# Designing a minibinder for a pyridoxamine 5'-phosphate oxidase family protein

The target is a pyridoxamine 5'-phosphate oxidase family protein from Bacillota.

Target sequence: MSKNYDKPKYIDTKRSDSGDNEKKEQKIKYIKEMIETELFGVLATKGDTECYTSLISFACDDNFKTLVFATPIKTKKYTMIEKNTNVSILVDNRSSNKKSLNDIAAVTSLGQGRILEDKKEIQKWSKLLIDKHSYLDEFISAETTAVVLVEISKYLYVSSFQETIEWSPS

Starting binder: GRLEEIKKLMDEVDSDDPKVREKAIKQIFRILPKALKEIDSEEDDEEYDELIDQVIELAAERVAQGNLLFLYILEYAI

In silico complex, binder last:
């Protein structure tokens, strides 16, 4: 049988129905679980004439409004964020779920990047990163490393069965 | 030199002992930023790029062999 890969469904988050609300809440729970548990994502940054994708490790705040990651200052991703704050982060479970394609899902996180300059903010958000990624304390603490927040406007969730949801965490 | 020390630590990231792996990764993250900063202060862009390219190549080989901890090292270099 042919599957329709080109027409994912999405759930309008502004419309409320008791049955639809329960399905929406369950899919929001899936978004939260993926963001909490997956270690790595693909960051997309934008230039004048190019897009660039790169690997990042990330963490999130308690309400899923902000993701945080760290990067060496001397990288293309850092330079691009300085010039254009529009970013997205793709998170998927391909590496953690190798047994069935039916269990594969992805979350696209859309938002604005902000390079932190305040020492108290840097300390706060570095702690979230280190708590999730204990291997990275020396990397995150280095003076040549910047801490970057991504203020999320929207999550887009897609599963292998064309189940989709758009969720605005604020 | 700098690359040889990093290569030795990468072998320790492949250790069967999780404490050895963790110590090695943390030591790489102490050494690599310092080495790159020193090269940058000497304005040797070619040596800087060569060190980064070698770290990418070596870490990617170890990821391809199945050690996903090297993704943290790749993240730094990319």
């Amino acid at each position: 049988m042919s599957k329709n890969y080109d027409k994912p469904k999405y759930i309008d988050t502004k419309r409320s129905d008791s049955g639809d609300n329960e399905k929406k809440e369950q899919k929001i729970k899936y978004i939260k679980e993926m963001i909490e548990t997956e270690l790595f994502g693909v960051l997309a940054t934008k230039g004048d004439t190019e897009c660039y994708t790169s690997l990042i490790s990330f963490a999130c705040d308690d309400n899923f409004k902000t993701l945080v990651f760290a990067t060496p200052i001397k990288t293309k991703k850092y330079t691009m964020i300085e010039k254009n704050t529009n970013v997205s982060i793709l998170v998927d479970n391909r590496s953690s779920n190798k047994k069935s394609l039916n269990d594969i899902a992805a979350v696209t996180s859309l938002g604005q990047g902000r390079i932190l300059e305040d020492k108290k903010e840097i300390q706060k958000w570095s702690k979230l990163l280190i708590d999730k990624h204990s291997y990275l304390d020396e990397f995150i603490s280095a003076e040549t490393t910047a801490v970057v927040l991504v203020e999320i406007s929207k999550y887009l969730y897609v599963s292998s069965f064309q189940e989709t949801i758009e969720w605005s965490p604020s | 030199g700098r690359l040889e020390e990093i290569k030795k630590l990468m072998d320790e990231v492949d250790s069967d002992d999780p404490k050895v792996r963790e110590k090695a990764i943390k030591q790489i993250f102490r050494i690599l930023p310092k080495a790159l900063k020193e090269i940058d202060s000497e304005e040797d862009d070619e040596e800087y790029d060569e060190l980064i390219d070698q770290v990418i190549e070596l870490a990617a080989e170890r990821v391809a062999q199945g050690n996903l901890l090297f993704l943290y090292i790749l993240e730094y270099a990319i």

All structures and outcomes here are computed predictions, and no binding has been measured.

## Step 1

What happens when the starting binder has leucine in place of Ile25, tyrosine in place of Asp40, serine in place of Tyr48 and threonine in place of Tyr72?

Prediction: The modelled interaction gets much weaker, and the binder can no longer be placed reliably. Its Tyr72 had nestled among the target's Phe40, Ser57, His133, Tyr135 and Leu136, while its Asp40 and Tyr48 held target Lys74. Losing the Tyr72 ring is one plausible cause. The starting design remains the running best.

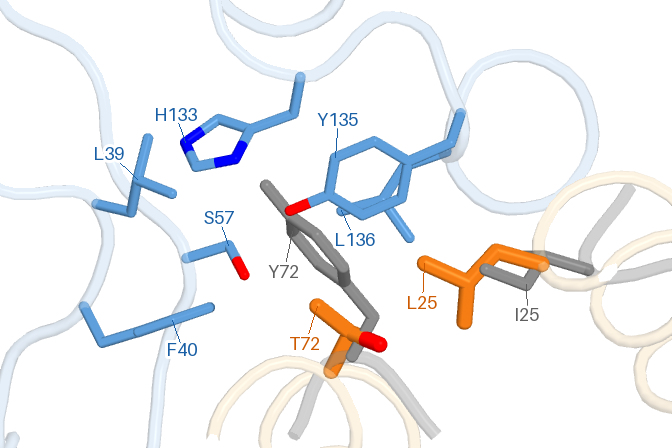
Threonine in place of Tyr72 and leucine in place of Ile25 (old gray, new orange), with target Phe40, His133 and Tyr135 (blue). Only one of the repeated predictions is pictured each time, with dashes for its possible hydrogen bonds; a bond that most other predictions lack is treated as absent in the text.

## Step 2

How does the binder fare with valine in place of Ile31 and serine in place of Pro33?

Prediction: The pair is predicted to stabilize the complex greatly and is carried forward. Position 31 makes no lasting target contact either way. Pro33 had rested on target Ala142, whereas serine only grazes Ala142 and Thr144. Removing proline may relax the binder's second helix, whose Leu36 now reaches target Lys74 and Thr144.

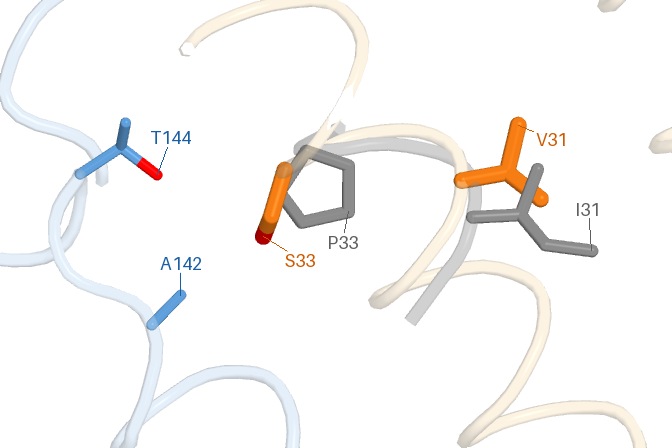
Serine in place of Pro33 and valine in place of Ile31, with target Ala142 and Thr144.

## Step 3

What if the binder takes asparagine in place of Lys26, histidine in place of Lys37, tryptophan in place of Leu69 and phenylalanine in place of Glu75?

Prediction: The set is predicted to be damaging and is dropped. The lysines' salt bridges to target Asp137 and Glu143 disappear. Phenylalanine leans on target Phe40 and Leu55 but cannot replace glutamate's hydrogen bonds to Ser57. New hydrogen bonds from binder Asn26 to the target backbone apparently do not compensate.

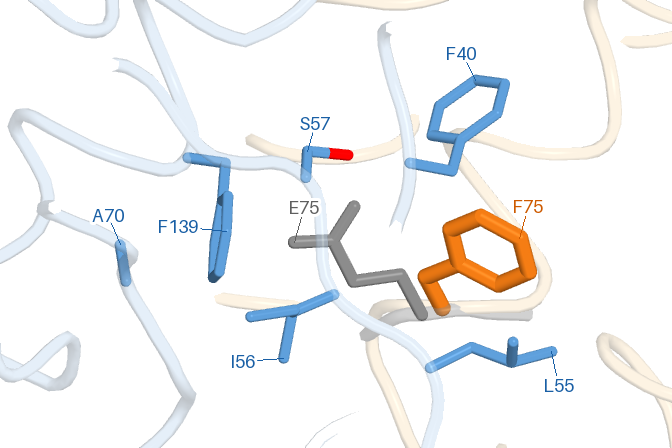
Phenylalanine in place of Glu75, with target Phe40, Leu55 and Ser57.

## Step 4

What follows from threonine in place of the binder's Glu22 and arginine in place of its Glu75?

Prediction: The modelled interaction weakens sharply, so the running best stands. Threonine still touches target Tyr135. Arginine stays against target Leu55, Ile56 and Ser57 and extends to Leu136 and Phe139, where a long, charged side chain may be costly to bury.

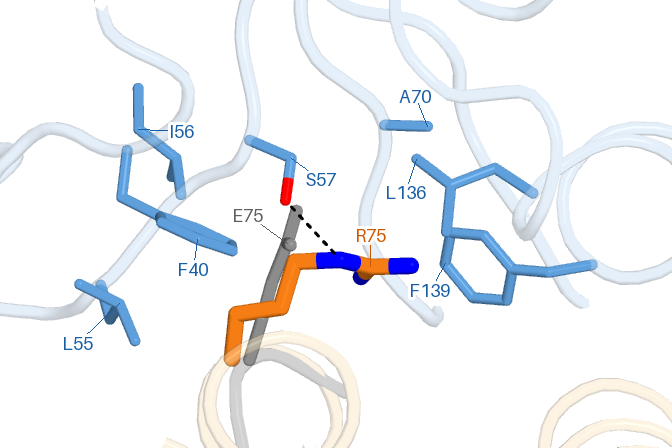
Arginine in place of Glu75, with target Leu55, Leu136 and Phe139.

## Step 5

How does the binder respond to valine in place of Ile25, lysine in place of Arg30, alanine in place of Glu75 and serine in place of Ile78?

Prediction: Together they are predicted to be advantageous, and all four are kept. Ala75 gives up the hydrogen bonds to target Ser57 but still lies against Leu55 and Ile56. Binder Ser78 hydrogen-bonds to the Leu55 backbone, and the backbones of both new residues bond to target Lys77, suggesting that small side chains allow a closer fit. Val25 retains contact with target Tyr135, while Lys30 lacks arginine's salt bridge to target Glu138.

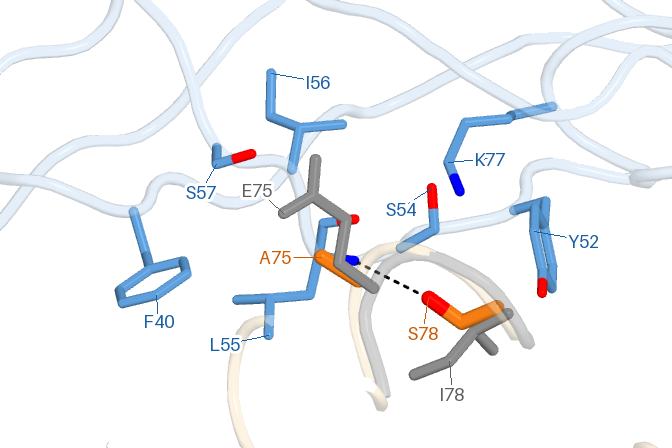
Alanine in place of Glu75 and serine in place of Ile78, with target Leu55, Ile56 and Lys77.

## Step 6

What do tryptophan in place of Val25 and tyrosine in place of Ile39 do to the binder?

Prediction: They are predicted to destabilize the complex, and neither is kept. Tryptophan touches target Tyr135, as valine did, but binder Leu69 loses that contact, perhaps through crowding. Tyr39 also gives up isoleucine's contact with target Lys74.

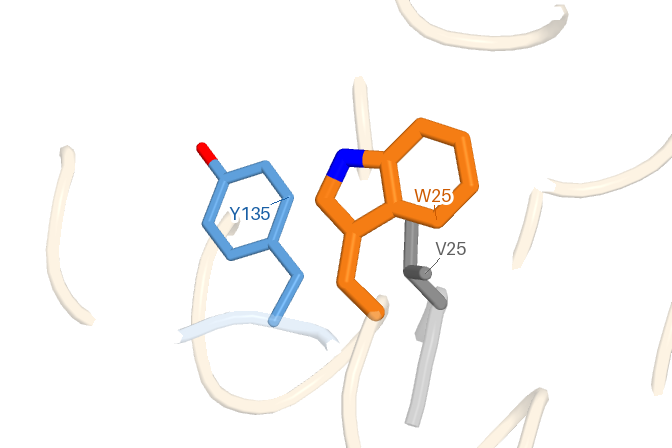
Tryptophan in place of Val25, with target Tyr135.

## Step 7

What is the effect of glycine in place of the binder's Ser15?

Prediction: The modelled interaction is essentially unchanged, and serine stays. Neither residue makes lasting contact with the target from this loop.

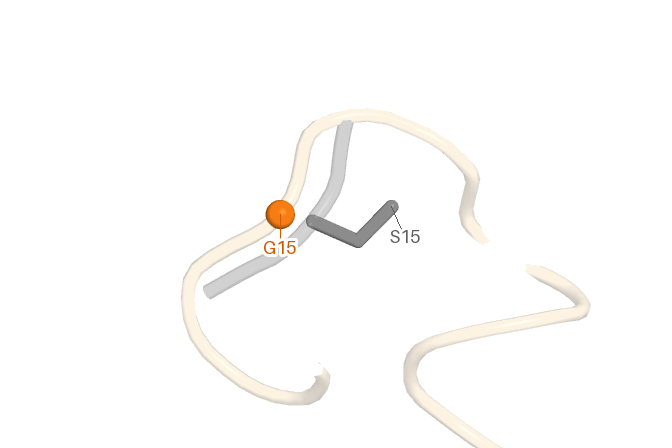
Glycine in place of Ser15, with no target residue near enough to draw.

## Step 8

What happens with tyrosine in place of the binder's Phe29 and glutamate in place of its Asp45?

Prediction: The pair is predicted to be tolerated, without displacing the running best. Both substitutions preserve the chemistry: an aromatic ring still rests on target Leu136 and Phe139, and an acid still pairs with target Lys74.

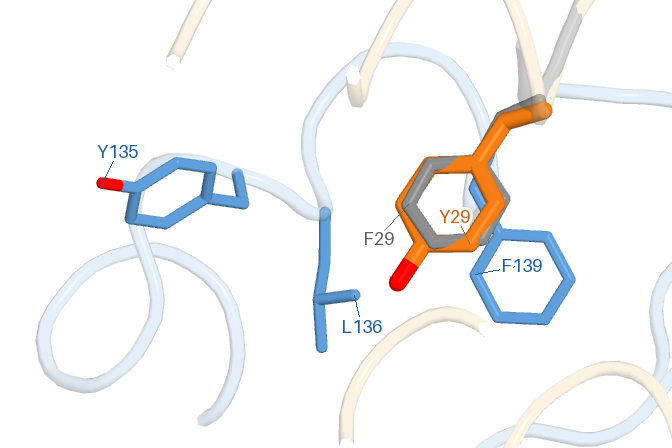
Tyrosine in place of Phe29, with target Leu136 and Phe139.

## Step 9

What if the binder carries tyrosine in place of Glu22, methionine in place of Ser33, alanine in place of Leu69 and histidine in place of Tyr72?

Prediction: The modelled interaction gets far weaker, and the set is discarded. His72 hydrogen-bonds to target Tyr135 but loses tyrosine's contacts with Ser57, His133 and Leu136. Ala69 falls short of target Tyr135, and Tyr22 drops a hydrogen bond to target Ser134. Although Met33 reaches target Phe139, sparser packing along the binder's fourth helix may outweigh that.

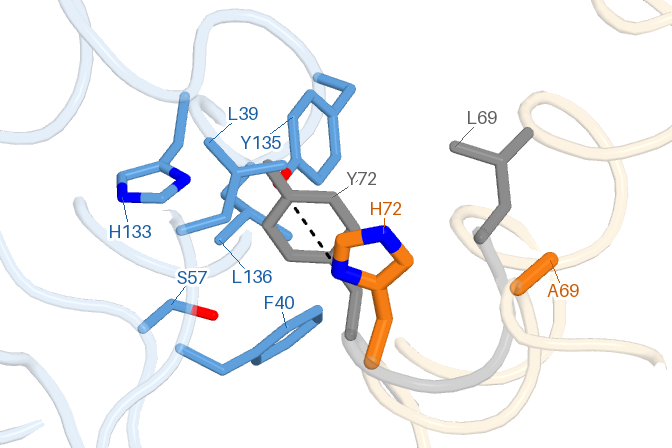
Histidine in place of Tyr72 and alanine in place of Leu69, with target Phe40, His133 and Tyr135.

## Step 10

How does the binder fare with glutamate in place of Lys37?

Prediction: The substitution is predicted to be neutral, and lysine stays. A salt bridge with target Glu143 becomes a meeting of like charges, so that bridge probably contributes little, as is common where water screens charges.

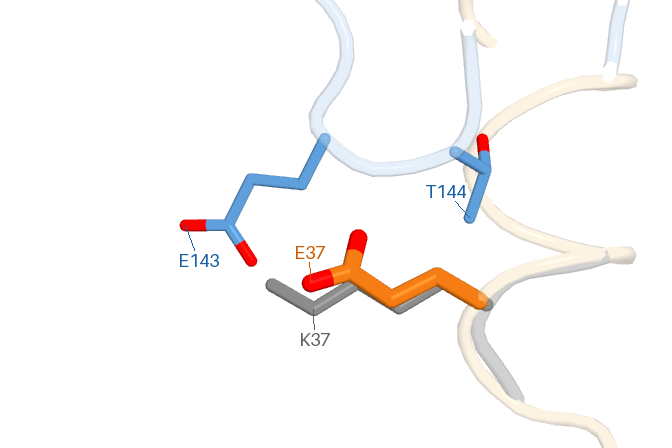
Glutamate in place of Lys37, with target Glu143 and Thr144.

## Step 11

What follows when the binder has glycine in place of both Lys26 and Ala75, phenylalanine in place of Leu69 and lysine in place of Leu74?

Prediction: This is predicted to be severely damaging, and the running best holds. Gly26 loses the salt bridge to target Asp137, Gly75 no longer sits against target Leu55 and Ile56, and Phe69 leaves target Tyr135. Position 74 had little contact to lose. Glycines may also loosen the helices, and binder Tyr72 loses its hydrogen bond to target His133.

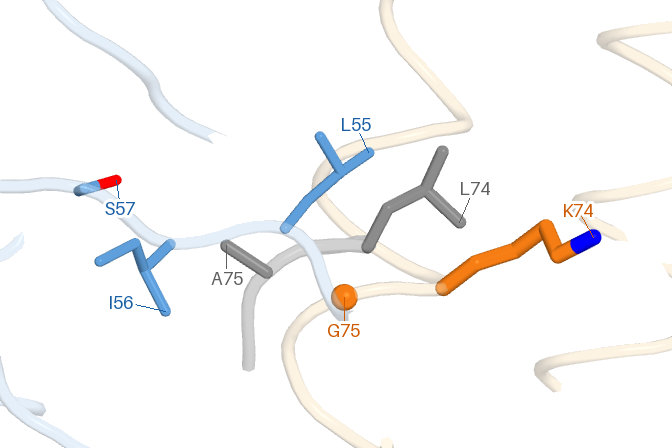
Glycine in place of Ala75 and lysine in place of Leu74, with target Leu55, Ile56 and Ser57.

## Step 12

How does the binder respond to leucine in place of Lys26, glutamine in place of Leu36, phenylalanine in place of Tyr48 and tyrosine in place of Ala75?

Prediction: The set is predicted to destabilize the complex greatly and is dropped. No reliable arrangement emerges, so the new contacts are unknown. Leucine cannot replace lysine's salt bridge to target Asp137, and tyrosine may crowd the space beside target Leu55 and Ile56.

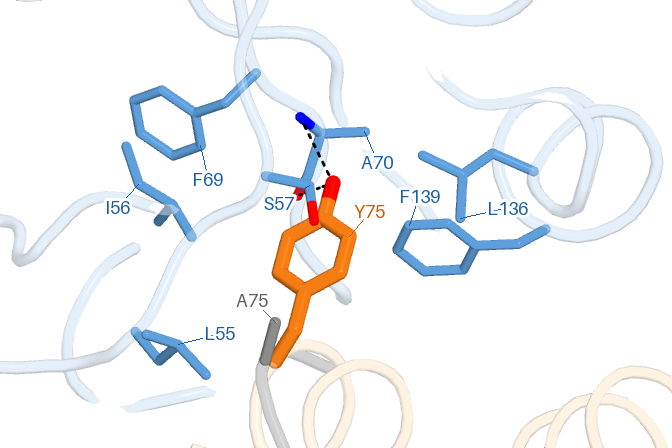
Tyrosine in place of Ala75, with target Leu55, Ile56 and Ser57.

## Step 13

What is the effect of glutamine in place of the binder's Phe29?

Prediction: The modelled interaction gets stronger, and Gln29 joins the running best. Phenylalanine had touched target Leu136 and Phe139, while glutamine touches only Phe139. The gain belongs to this substitution alone, but the contacts do not explain it.

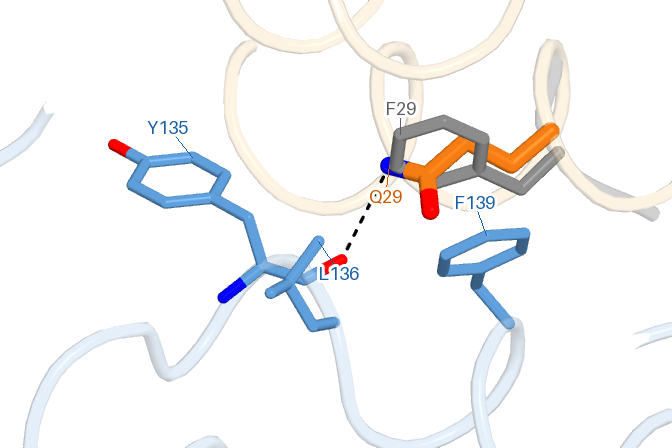
Glutamine in place of Phe29, with target Leu136 and Phe139.

## Step 14

What do phenylalanine in place of Val25 and tyrosine in place of Ile39 do to the binder?

Prediction: They are predicted to be very damaging and are not kept. Phe25 touches target Tyr135, but binder Lys26 and Tyr72 lose their contacts with it, and Tyr39 again misses target Lys74. Crowding by a large ring would fit step 6 too, though both steps include Tyr39, which could equally be responsible.

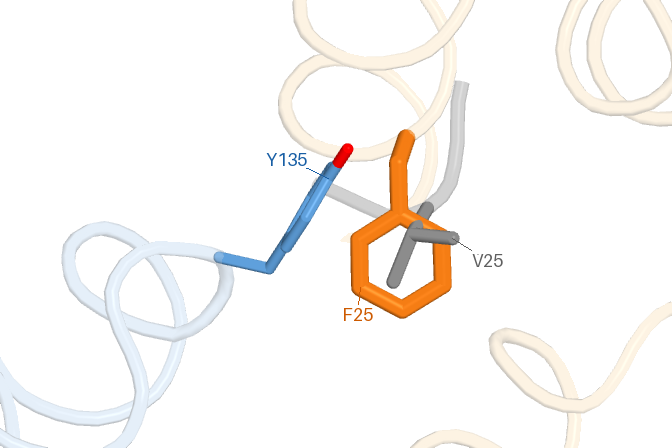
Phenylalanine in place of Val25, with target Tyr135.

## Step 15

What happens with proline in place of the binder's Ser33?

Prediction: The modelled interaction gets much weaker, so serine stays. Proline presses on target Phe139 and Ala142, which serine only brushed, yet binder Glu22 and Lys26 lose contact with target Tyr135. Lacking a backbone NH, proline may distort this helix. That suggests its removal drove much of the gain in step 2.

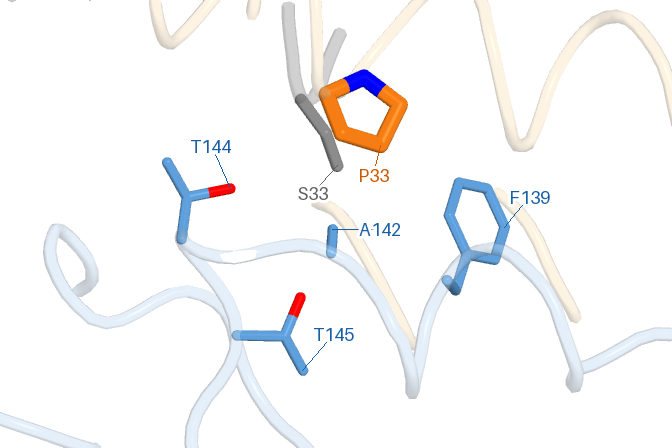
Proline in place of Ser33, with target Phe139 and Ala142.

## Step 16

What if the binder has tyrosine in place of both Ala75 and Ser78?

Prediction: The pair is predicted to destabilize the complex severely and is discarded. Tyr75 adds contacts with target Ser57, Leu136 and Phe139, but both backbone hydrogen bonds to target Lys77 vanish, as does serine's bond to target Leu55. The bulky rings may hold the binder's end away.

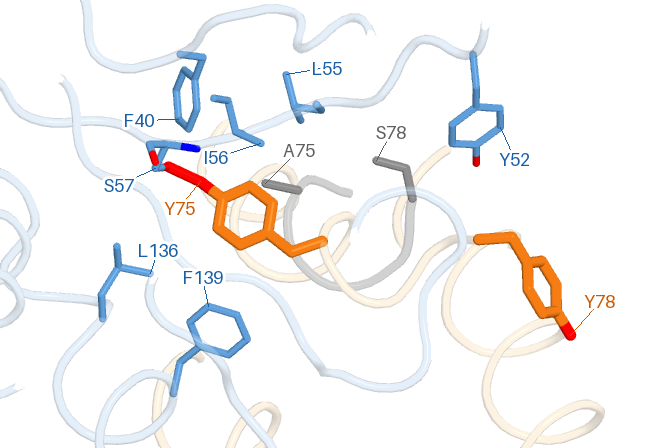
Tyrosine in place of Ala75 and Ser78, with target Tyr52, Leu55 and Ser57.

## Step 17

How does the binder fare with leucine in place of Glu22 and histidine in place of Lys26?

Prediction: The modelled interaction gets weaker, leaving the running best unchanged. Leucine rests on target Ser134 and Tyr135 without glutamate's hydrogen bond. Histidine bonds to the Ser134 backbone but forfeits the salt bridge to target Asp137, which may be the more valuable link.

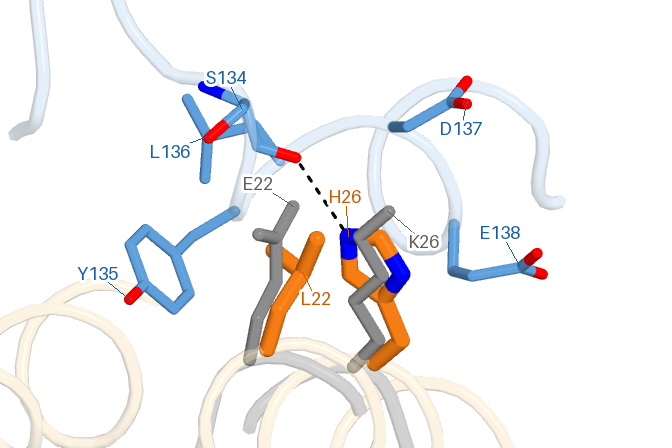
Histidine in place of Lys26 and leucine in place of Glu22, with target Ser134, Tyr135 and Asp137.

## Step 18

What follows from alanine in place of the binder's Ser33?

Prediction: The substitution is predicted to be damaging, and serine is retained. Both residues graze target Ala142 and Thr144, but only serine also brushes Phe139 and Thr145. Its hydroxyl may matter, though such faint contacts offer no clear explanation.

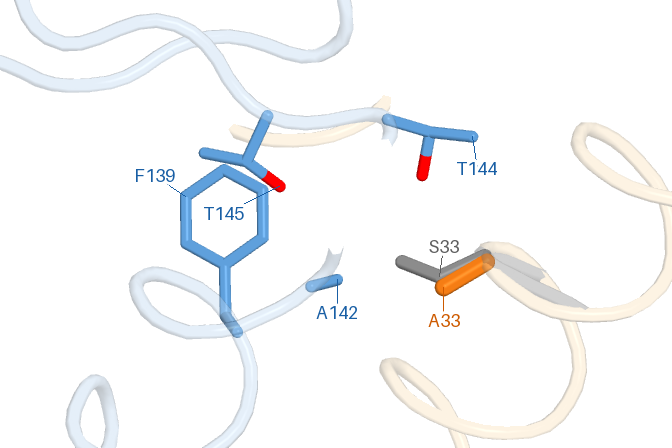
Alanine in place of Ser33, with target Phe139, Ala142, Thr144 and Thr145.

## The best design

The design from step 13 is the best overall. It carries Val25, Gln29, Lys30, Val31, Ser33, Ala75 and Ser78, and its modelled interaction is much stronger than the starting binder's.

Final binder: GRLEEIKKLMDEVDSDDPKVREKAVKQIQKVLSKALKEIDSEEDDEEYDELIDQVIELAAERVAQGNLLFLYILAYAS

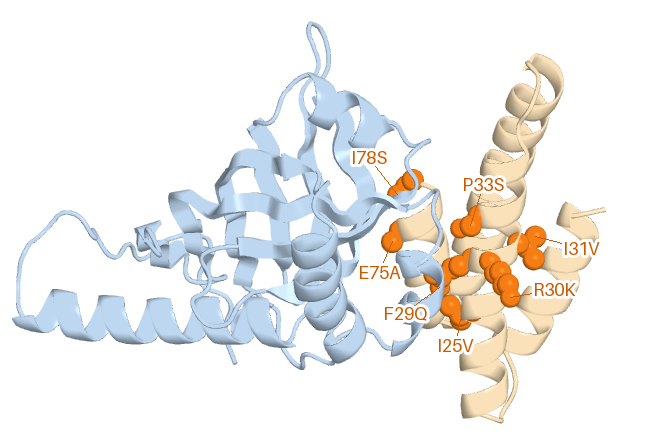
The final complex, with the target pale blue, the binder pale orange and the changed side chains as orange spheres.

## What this target wants

The predictions favor a hydrophobic fourth helix, with binder Tyr72 among target Phe40, Tyr135 and Leu136 and hydrogen-bonded to His133. Beside it, binder Leu69, Leu71 and Tyr76 cover target Tyr135, Leu55 and Phe139, respectively. Small residues, alanine at 75 and serine at 78, appear to let the binder's backbone reach target Lys77.

On the binder's second helix, the predictions favor glutamine at 29 and serine at 33, both tested singly. Combined substitutions point less firmly to a compact hydrophobic residue at 25, Glu22 bonding to target Ser134 and Lys26 pairing with target Asp137. Target Lys74 is held by binder Leu36, Ile39 and Tyr48 and the acids Asp45 and Asp49.

The predictions argue against proline at 33 and, less strongly, alanine. Designs with bulk or glycine at 75, a smaller residue at 72, or aromatic rings at both 25 and 39 also fare poorly, and extra contacts alone do not ensure a stronger modelled interaction.